The starting design is a nanobody against a DUF6894 domain-containing protein from Methylobacterium. All structures and outcomes here are computed predictions, untested by experiment.

Target: MPRYFFDTNDGLDFRDHIGCEFRDQAALRRGALKAITGLLAAGSEKCDSYSVVLQVRDEQDETIFVIRSVCQIDIQDKF

Starting nanobody: QVQLQESGGGLVQPGGSLRLSCAASGSVSRIYSRGWYRQAPGKQRELVAAIHIFGLERYADSVKGRFTISRDNAKNTVYLQMNSLKPEDTAVYYCTADGYRGTNEYWGQGTQVTVSS

The predicted pose of the binder on its target:
């Protein structure tokens, strides 16, 4: 099964040396979306603005795709 | 500063099971992955299993279907359930944690697993 690496940046760089195996491109996309959604939620618990970039690399060290995400919580006067 | 403590190693007969535990303590603000490596005498250290912060798991081909990594975030502990053990699984098992410094930053002291009649 092909192996892919999920590098992340949320102000700090993390290079994934472990990787994960995915059966096909649809599974890879679902895995990447699940990963970045979890990171965004965790980072947003204490910050009203939080951004994460997730870069997917293959075993040849080539980028397959990048997901860029931002969560912004706008507090209204009544809250 | 993260400290890792393995437990659960020992002597077991072929076909048996063991569960390894790795408790993490210290200043653990951002660990991206937890894992297990092993090293048999005269051999290179190899990845056994790992779990990313986002729940994705990786296994060495030699242990797929027999070993399961899991975690208990409330206890800052990861586990390696090892089933259907073979003599070839005999090794020192090290737990690891990979942090924001970009590599496997933290290693336990290791726990011996011996599979023998």
């Amino acid at each position: 099964m092909p192996r892919y690496f999920f590098d992340t940046n949320d102000g700090l760089d993390f290079r994934d040396h472990i990787g994960c195996e995915f059966r096909d491109q649809a599974a890879l996309r679902r895995g990447a979306l699940k990963a970045i959604t979890g990171l965004l939620a965790a980072g947003s618990e204490k910050c009203d603005s939080y951004s994460v970039v997730l870069q997917v690399r293959d075993e040849q060290d080539e980028t397959i795709f990048v997901i860029r995400s931002v969560c912004q919580i706008d507090i209204q006067d009544k809250f | 500063q993260v400290q890792l403590q393995e437990s659960g190693g020992g002597l077991v007969q072929p076909g048996g099971s063991l569960r390894l535990s790795c408790a993490a303590s210290g200043s653990v603000s951002r660990i991206y992955s937890r894992g297990w490596y092993r090293q048999a005498p005269g051999k290179q250290r190899e990845l056994v299993a790992a779990i990313h912060i986002f729940g994705l798991e990786r296994y060495a081909d030699s242990v797929k279907g027999r070993f399961t990594i899991s975690r208990d975030n409330a206890k800052n502990t990861v586990y390696l359930q090892m089933n259907s053990l073979k003599p070839e699984d005999t090794a020192v098992y090290y737990c690891t944690a990979d942090g924001y410094r970009g590599t496997n930053e933290y290693w336990g002291q290791g726990t011996q697993v011996t599979v023998s009649s």

Numbering is sequential along each chain, not by an antibody scheme. In CDR2, Phe54 and Leu56 cover target Phe6, with Phe54 reaching helical Ala35 and Leu39, while His52 hydrogen-bonds to target loop residue Asp16. CDR1's Tyr32 and CDR3's Tyr100 both rest on target Phe14.

The first variant combines Y32M and T103E. Tyr32 lies against target Thr8 and Phe14, and Thr103 in CDR3 grazes target His17. Bottom line on the pair: improved predicted binding, so both carry forward. Met32 keeps only the Phe14 contact, and Glu103 has no steady partner. Flexible methionine may fit the ring better, but neither substitution is isolated.

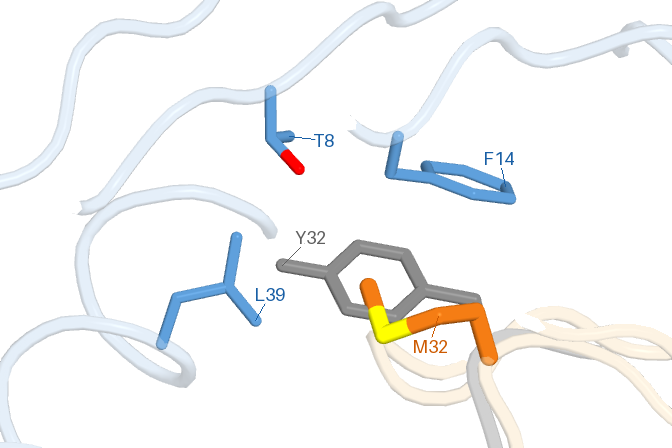
Y32M near target Thr8, Phe14 and Leu39, with the old side chain gray, the new one orange and target residues blue. In every panel, a dashed line is a polar contact in that particular model; only those that persist from model to model count as bonds in the text.

Next come M32G, H52D and R58E. Met32 touches target Phe14, His52 bonds to target Asp16, and Arg58 in CDR2 contacts target Ile18 near the like-charged Arg3. After these substitutions, predicted affinity is far lower than for the best design so far. No reliable pose emerges. Plausibly, glycine gives up packing and Asp52 repels target Asp16.

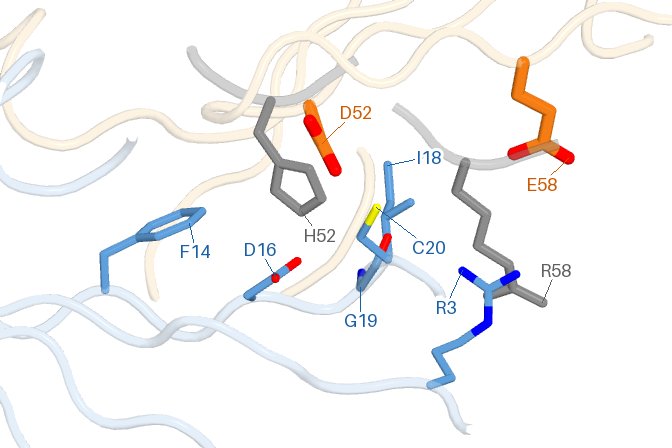
H52D and R58E near target Arg3, Asp16 and Ile18.

H52Y and Y100K replace the histidine at target Asp16 and the tyrosine on target Leu12, Asp13 and Phe14. If the binder takes on both, its engagement will likely be enhanced, and they are kept. Tyr52 retains the Asp16 bond and adds one to the backbone of target Gly19. Lys100 forms a salt bridge with target Asp10 while still touching Leu12. Either new polar link could explain the gain.

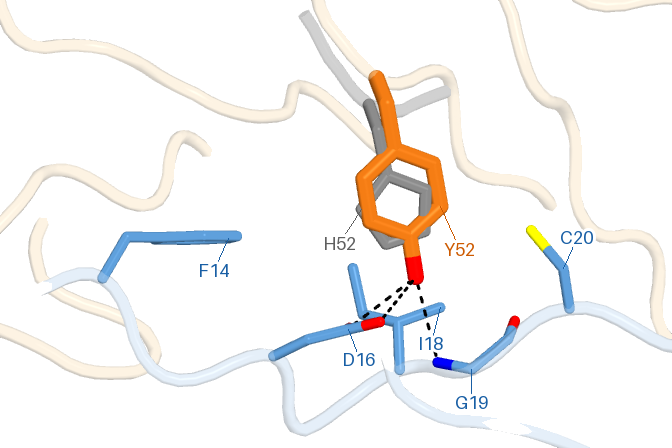
H52Y near target Asp16, Gly19 and Cys20.

M32I and I53L alter the contacts with target Phe14 and Leu39, respectively. Bottom line on these two: much poorer predicted binding. Ile32 still meets Phe14, but Leu53 only brushes Leu39, and binder Arg30 leaves target Leu12. These modest shifts do not explain so large a drop.

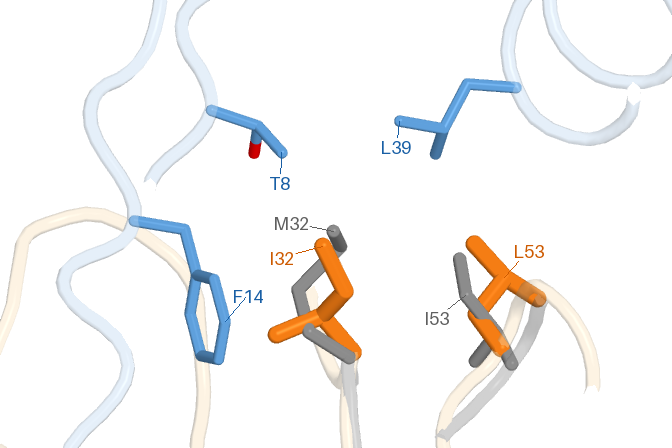
M32I and I53L near target Thr8, Phe14 and Leu39.

Another variant carries Y52K, L56R and D98P. Tyr52 bonds to target Asp16 and Gly19, Leu56 covers target Phe6 and Cys20, and Asp98 in CDR3 bonds to target His17. After these changes, modelled affinity is far lower. The binder finds no dependable placement. Lost hydrogen bonds, a charge on a nonpolar patch and a proline-constrained loop are all possible causes.

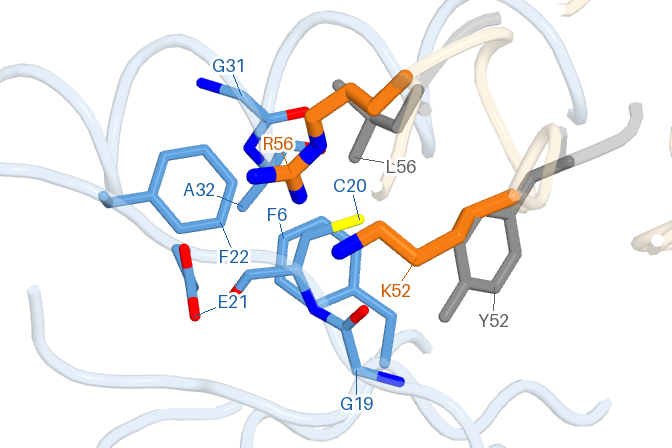
Y52K and L56R, overlaid on the earlier design's pose, near target Phe6, Gly19 and Cys20.

F54V and L56F change both residues covering target Phe6. With this pair, engagement will likely be impaired. Val54 touches target Lys34 and Ala35, while Phe56 lies against target Phe22, Gly31 and Lys34. Neither reaches Phe6, so moving the ring apparently leaves that hydrophobic surface less well covered.

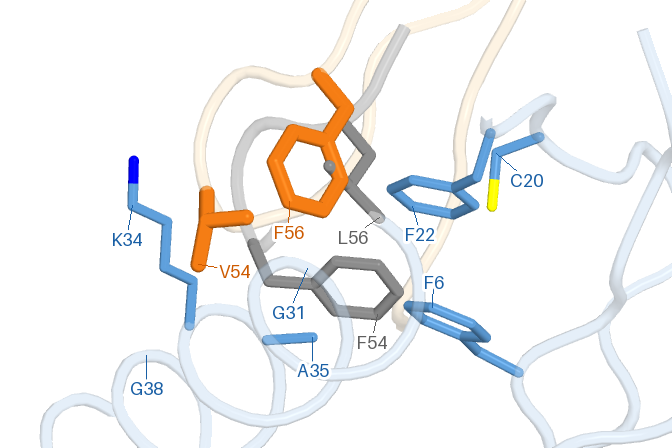
F54V and L56F near target Phe6, Phe22, Lys34 and Ala35.

R34M, R58T and R101G remove three arginines. Arg34 in CDR1 has no steady contact, Arg58 sits near target Arg3, and Arg101 in CDR3 touches target Leu12 and pairs backbones with Asp13. Bottom line on the trio: improved predicted binding, and all three stay. Thr58 hydrogen-bonds to target Arg3 and touches Cys20, Gly101 keeps the backbone bond, and Met34 remains without a partner. Relief of charge repulsion at 58 is a plausible contributor.

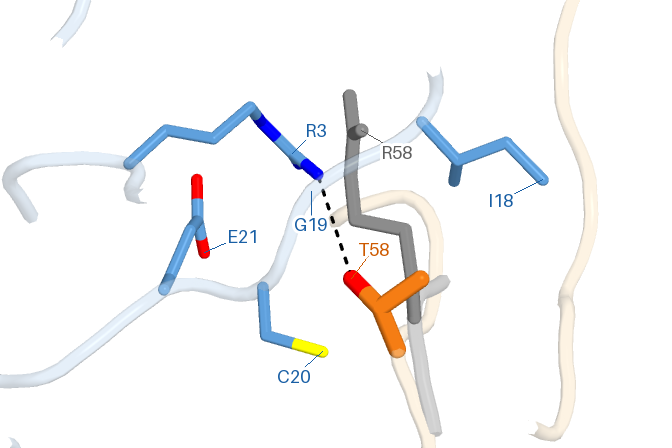
R58T near target Arg3, Ile18 and Cys20.

Y52K, T58E and G99F follow. Tyr52 bonds to target Asp16 and Gly19, Thr58 bonds to target Arg3, and Gly99 in CDR3 skims target Asp13 and Phe14. After these substitutions, predicted affinity is much lower. Lys52 and Glu58 form salt bridges with Asp16 and Arg3, and Phe99 adds little contact. The bridges may not offset losing tyrosine's packing and backbone bond, or placing Glu58 beside target Glu21.

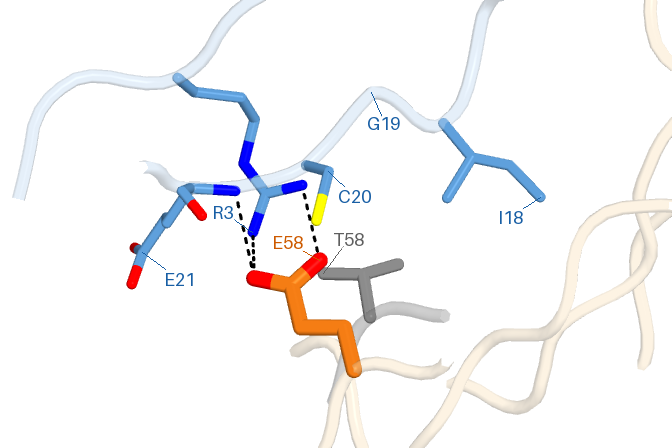
T58E near target Arg3, Cys20 and Glu21.

G55Q and K100F replace a CDR2 glycine grazing target Lys34 and the lysine bridging to target Asp10. If the binder adopts them, engagement will likely be impaired. Neither new residue holds a contact. Binder Arg30 takes over the bridge, but lysine's packing on target Leu12 and Phe14 is gone, and CDR2 loses contacts too, perhaps because its loop needs glycine's flexibility.

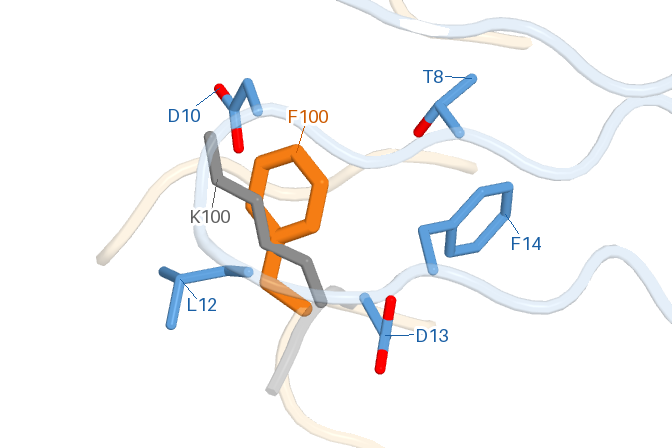
K100F near target Asp10, Leu12 and Phe14.

L56M and E57Y change the leucine on target Phe6 and Cys20 and a neighbor that just reaches Cys20. Bottom line here: predicted binding essentially unaffected, so neither is kept. Met56 preserves leucine's contacts and adds target Phe22, while Tyr57 stays peripheral. Methionine seems an adequate hydrophobic stand-in.

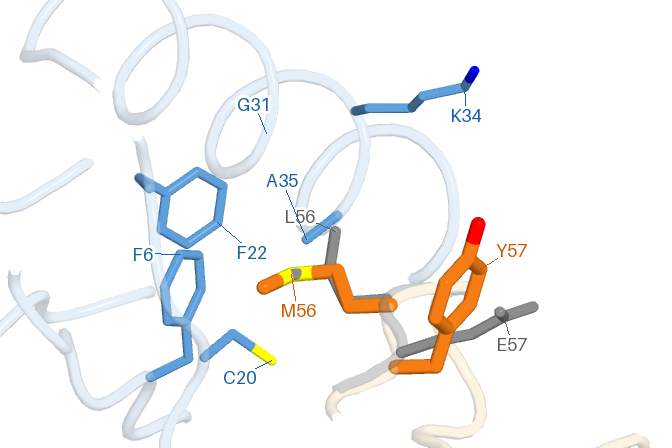
L56M and E57Y near target Phe6, Cys20 and Phe22.

S33I, F54Y and E57T come together. Ser33 in CDR1 skirts target Phe14 and Ile18, Phe54 covers target Phe6, Ala35 and Leu39, and Glu57 brushes target Cys20. After these changes, predicted affinity is higher, making this the best design so far. Ile33 packs against both Phe14 and Ile18, Tyr54 keeps the ring's contacts, and Thr57 remains marginal. The added hydrophobic packing at 33 may help, though it is not tested alone.

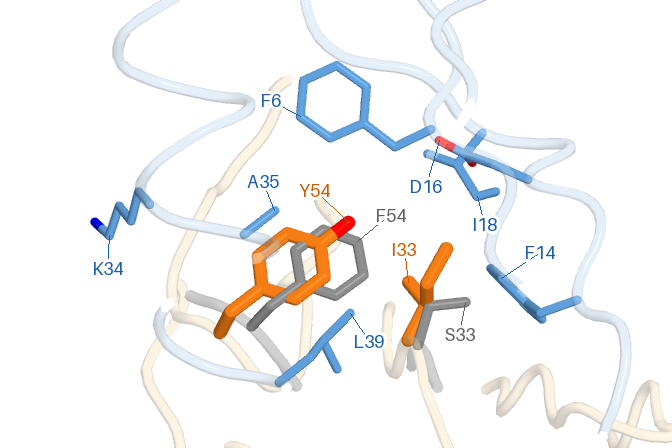
S33I and F54Y near target Phe6, Phe14, Ile18 and Leu39.

I53S and G102R replace the isoleucine on target Leu39 and a CDR3 glycine at the edge of target Asp13. With both, engagement will likely be preserved, and neither is adopted. Ser53 scarcely reaches Leu39, and Arg102 finds no partner. Isoleucine's contact appears dispensable.

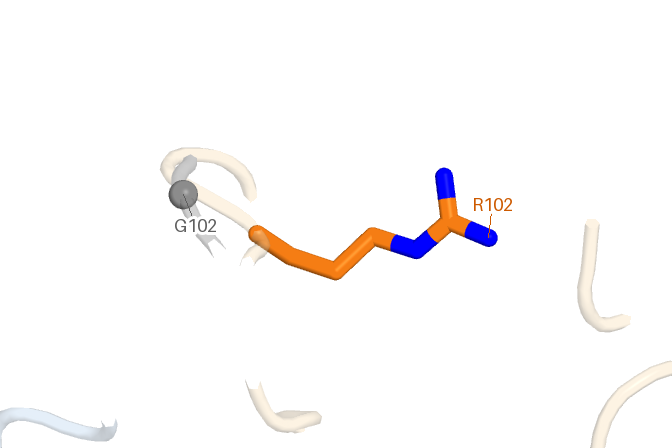
G102R, with no target residue close enough to draw.

I53S returns with L56S and D98E. Ile53 touches target Leu39, Leu56 meets target Phe6, Gly31 and Lys34, and Asp98 rests on target Phe14. Bottom line on this set: predicted binding about unchanged, so it is not carried forward. All three replacements make only glancing contact. Perhaps Tyr54 covers the hydrophobic patch well enough without them.

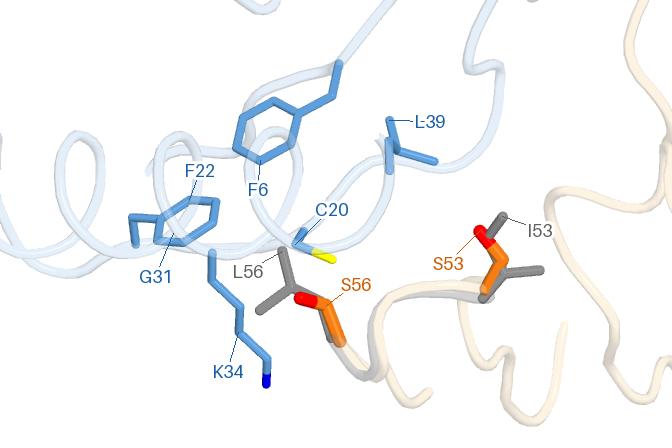
I53S and L56S near target Phe6, Lys34 and Leu39.

Y54Q, G55W and T58H alter the ring on target Phe6, the glycine near target Lys34 and the threonine on target Cys20. After these substitutions, expected affinity is lower. Gln54 keeps target Ala35 and Leu39 but loses Phe6, Trp55 holds no contact, and His58 bonds to target Arg3. Losing the ring or the glycine may outweigh that bond.

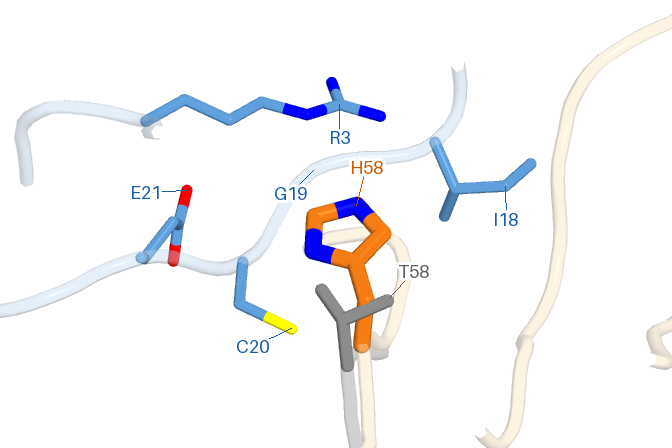
T58H near target Arg3, Ile18 and Cys20.

Y54A, L56E and D98V replace both residues on target Phe6 and the aspartate on target Phe14. If the binder takes these on, engagement will likely be severely impaired. Ala54 touches only target Ala35, and Glu56 only target Phe22, while Val98 meets target Phe14 and His17. Uncovering Phe6 and Leu39 while bringing a charge to the patch probably accounts for much of the loss.

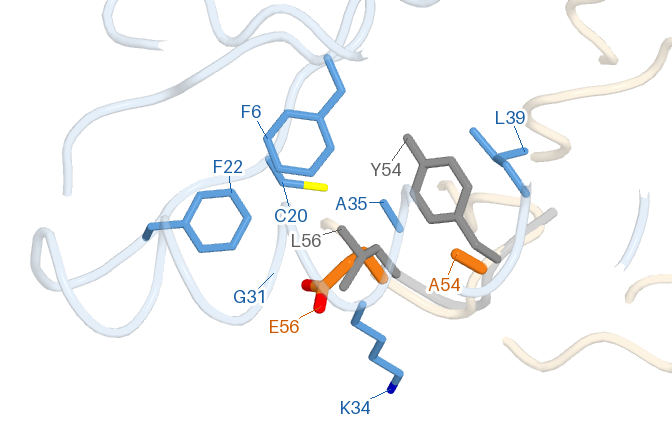
Y54A and L56E near target Phe6, Phe22, Ala35 and Leu39.

Next are M32N, Y54F and E105F. Met32 spans target Phe14 and Leu39, Tyr54 covers target Phe6, Ala35 and Leu39, and Glu105 in CDR3 has no steady partner. Bottom line on the three: poorer predicted binding. Phe54 keeps the ring's contacts, Phe105 gains none, and Asn32 reaches only Phe14. A shorter, polar residue may suit that nonpolar spot less well.

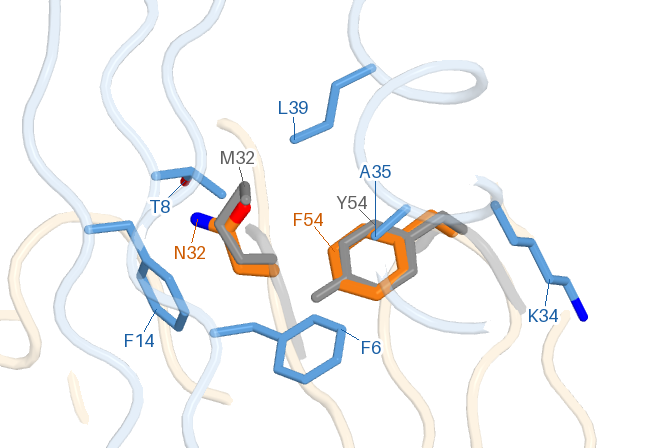
M32N and Y54F near target Phe6, Phe14 and Leu39.

R30I and G99F change residues that lightly touch target Leu12 and Phe14, respectively. After this pair, predicted affinity is about the same, and neither is retained. Ile30 has no steady contact, and Phe99 only skims Phe14. This tolerance suggests that the earlier drop with G99F came mainly from Y52K or T58E.

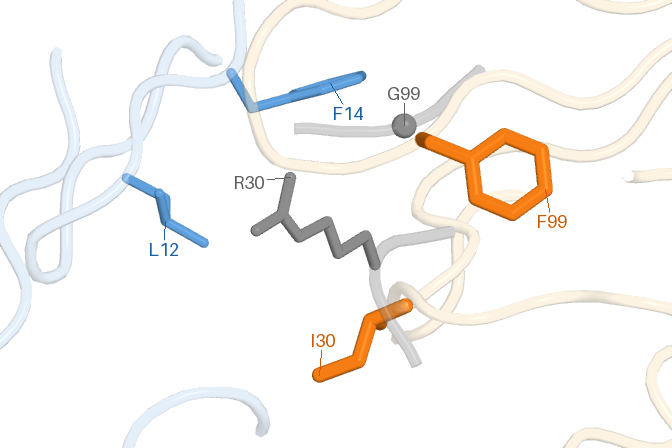
R30I and G99F near target Leu12 and Phe14.

The best design overall is the variant that introduces S33I, F54Y and E57T, which also inherits Y32M, R34M, H52Y, R58T, Y100K, R101G and T103E. Its pose is modelled with confidence, and it is predicted to bind far better than the start.

Final nanobody: QVQLQESGGGLVQPGGSLRLSCAASGSVSRIMIMGWYRQAPGKQRELVAAIYIYGLTTYADSVKGRFTISRDNAKNTVYLQMNSLKPEDTAVYYCTADGKGGENEYWGQGTQVTVSS

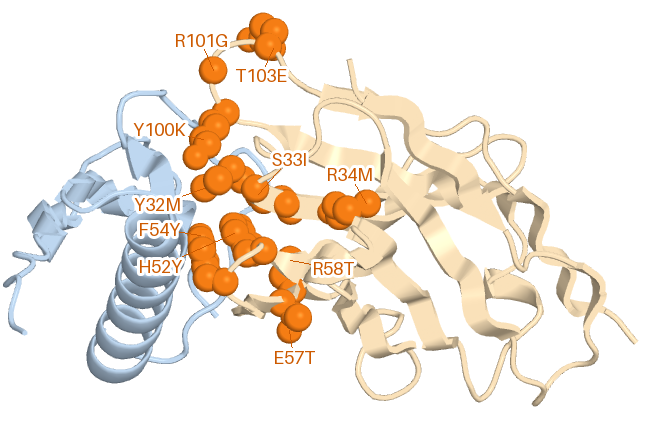
The final complex, with the target pale blue, the binder pale orange and side chains that differ from the start as orange spheres.

For this target, the predictions favor an aromatic ring at binder position 54 over target Phe6, Ala35 and Leu39, and hydrophobic Met32 and Ile33 around target Phe14. They favor Tyr52 bonding to target Asp16 and the Gly19 backbone, Lys100 pairing with target Asp10, and a small, neutral threonine at 58. Binder positions 30, 53, 57, 99 and 102 look more permissive, and 56 accepts methionine or serine.

Predicted binding falls in variants that remove the ring at 54, replace Met32 or Gly55, put a charge at 52 or 56, or place glutamate at 58 near target Glu21. Because the substitutions always come in groups, these preferences are inferences from combinations.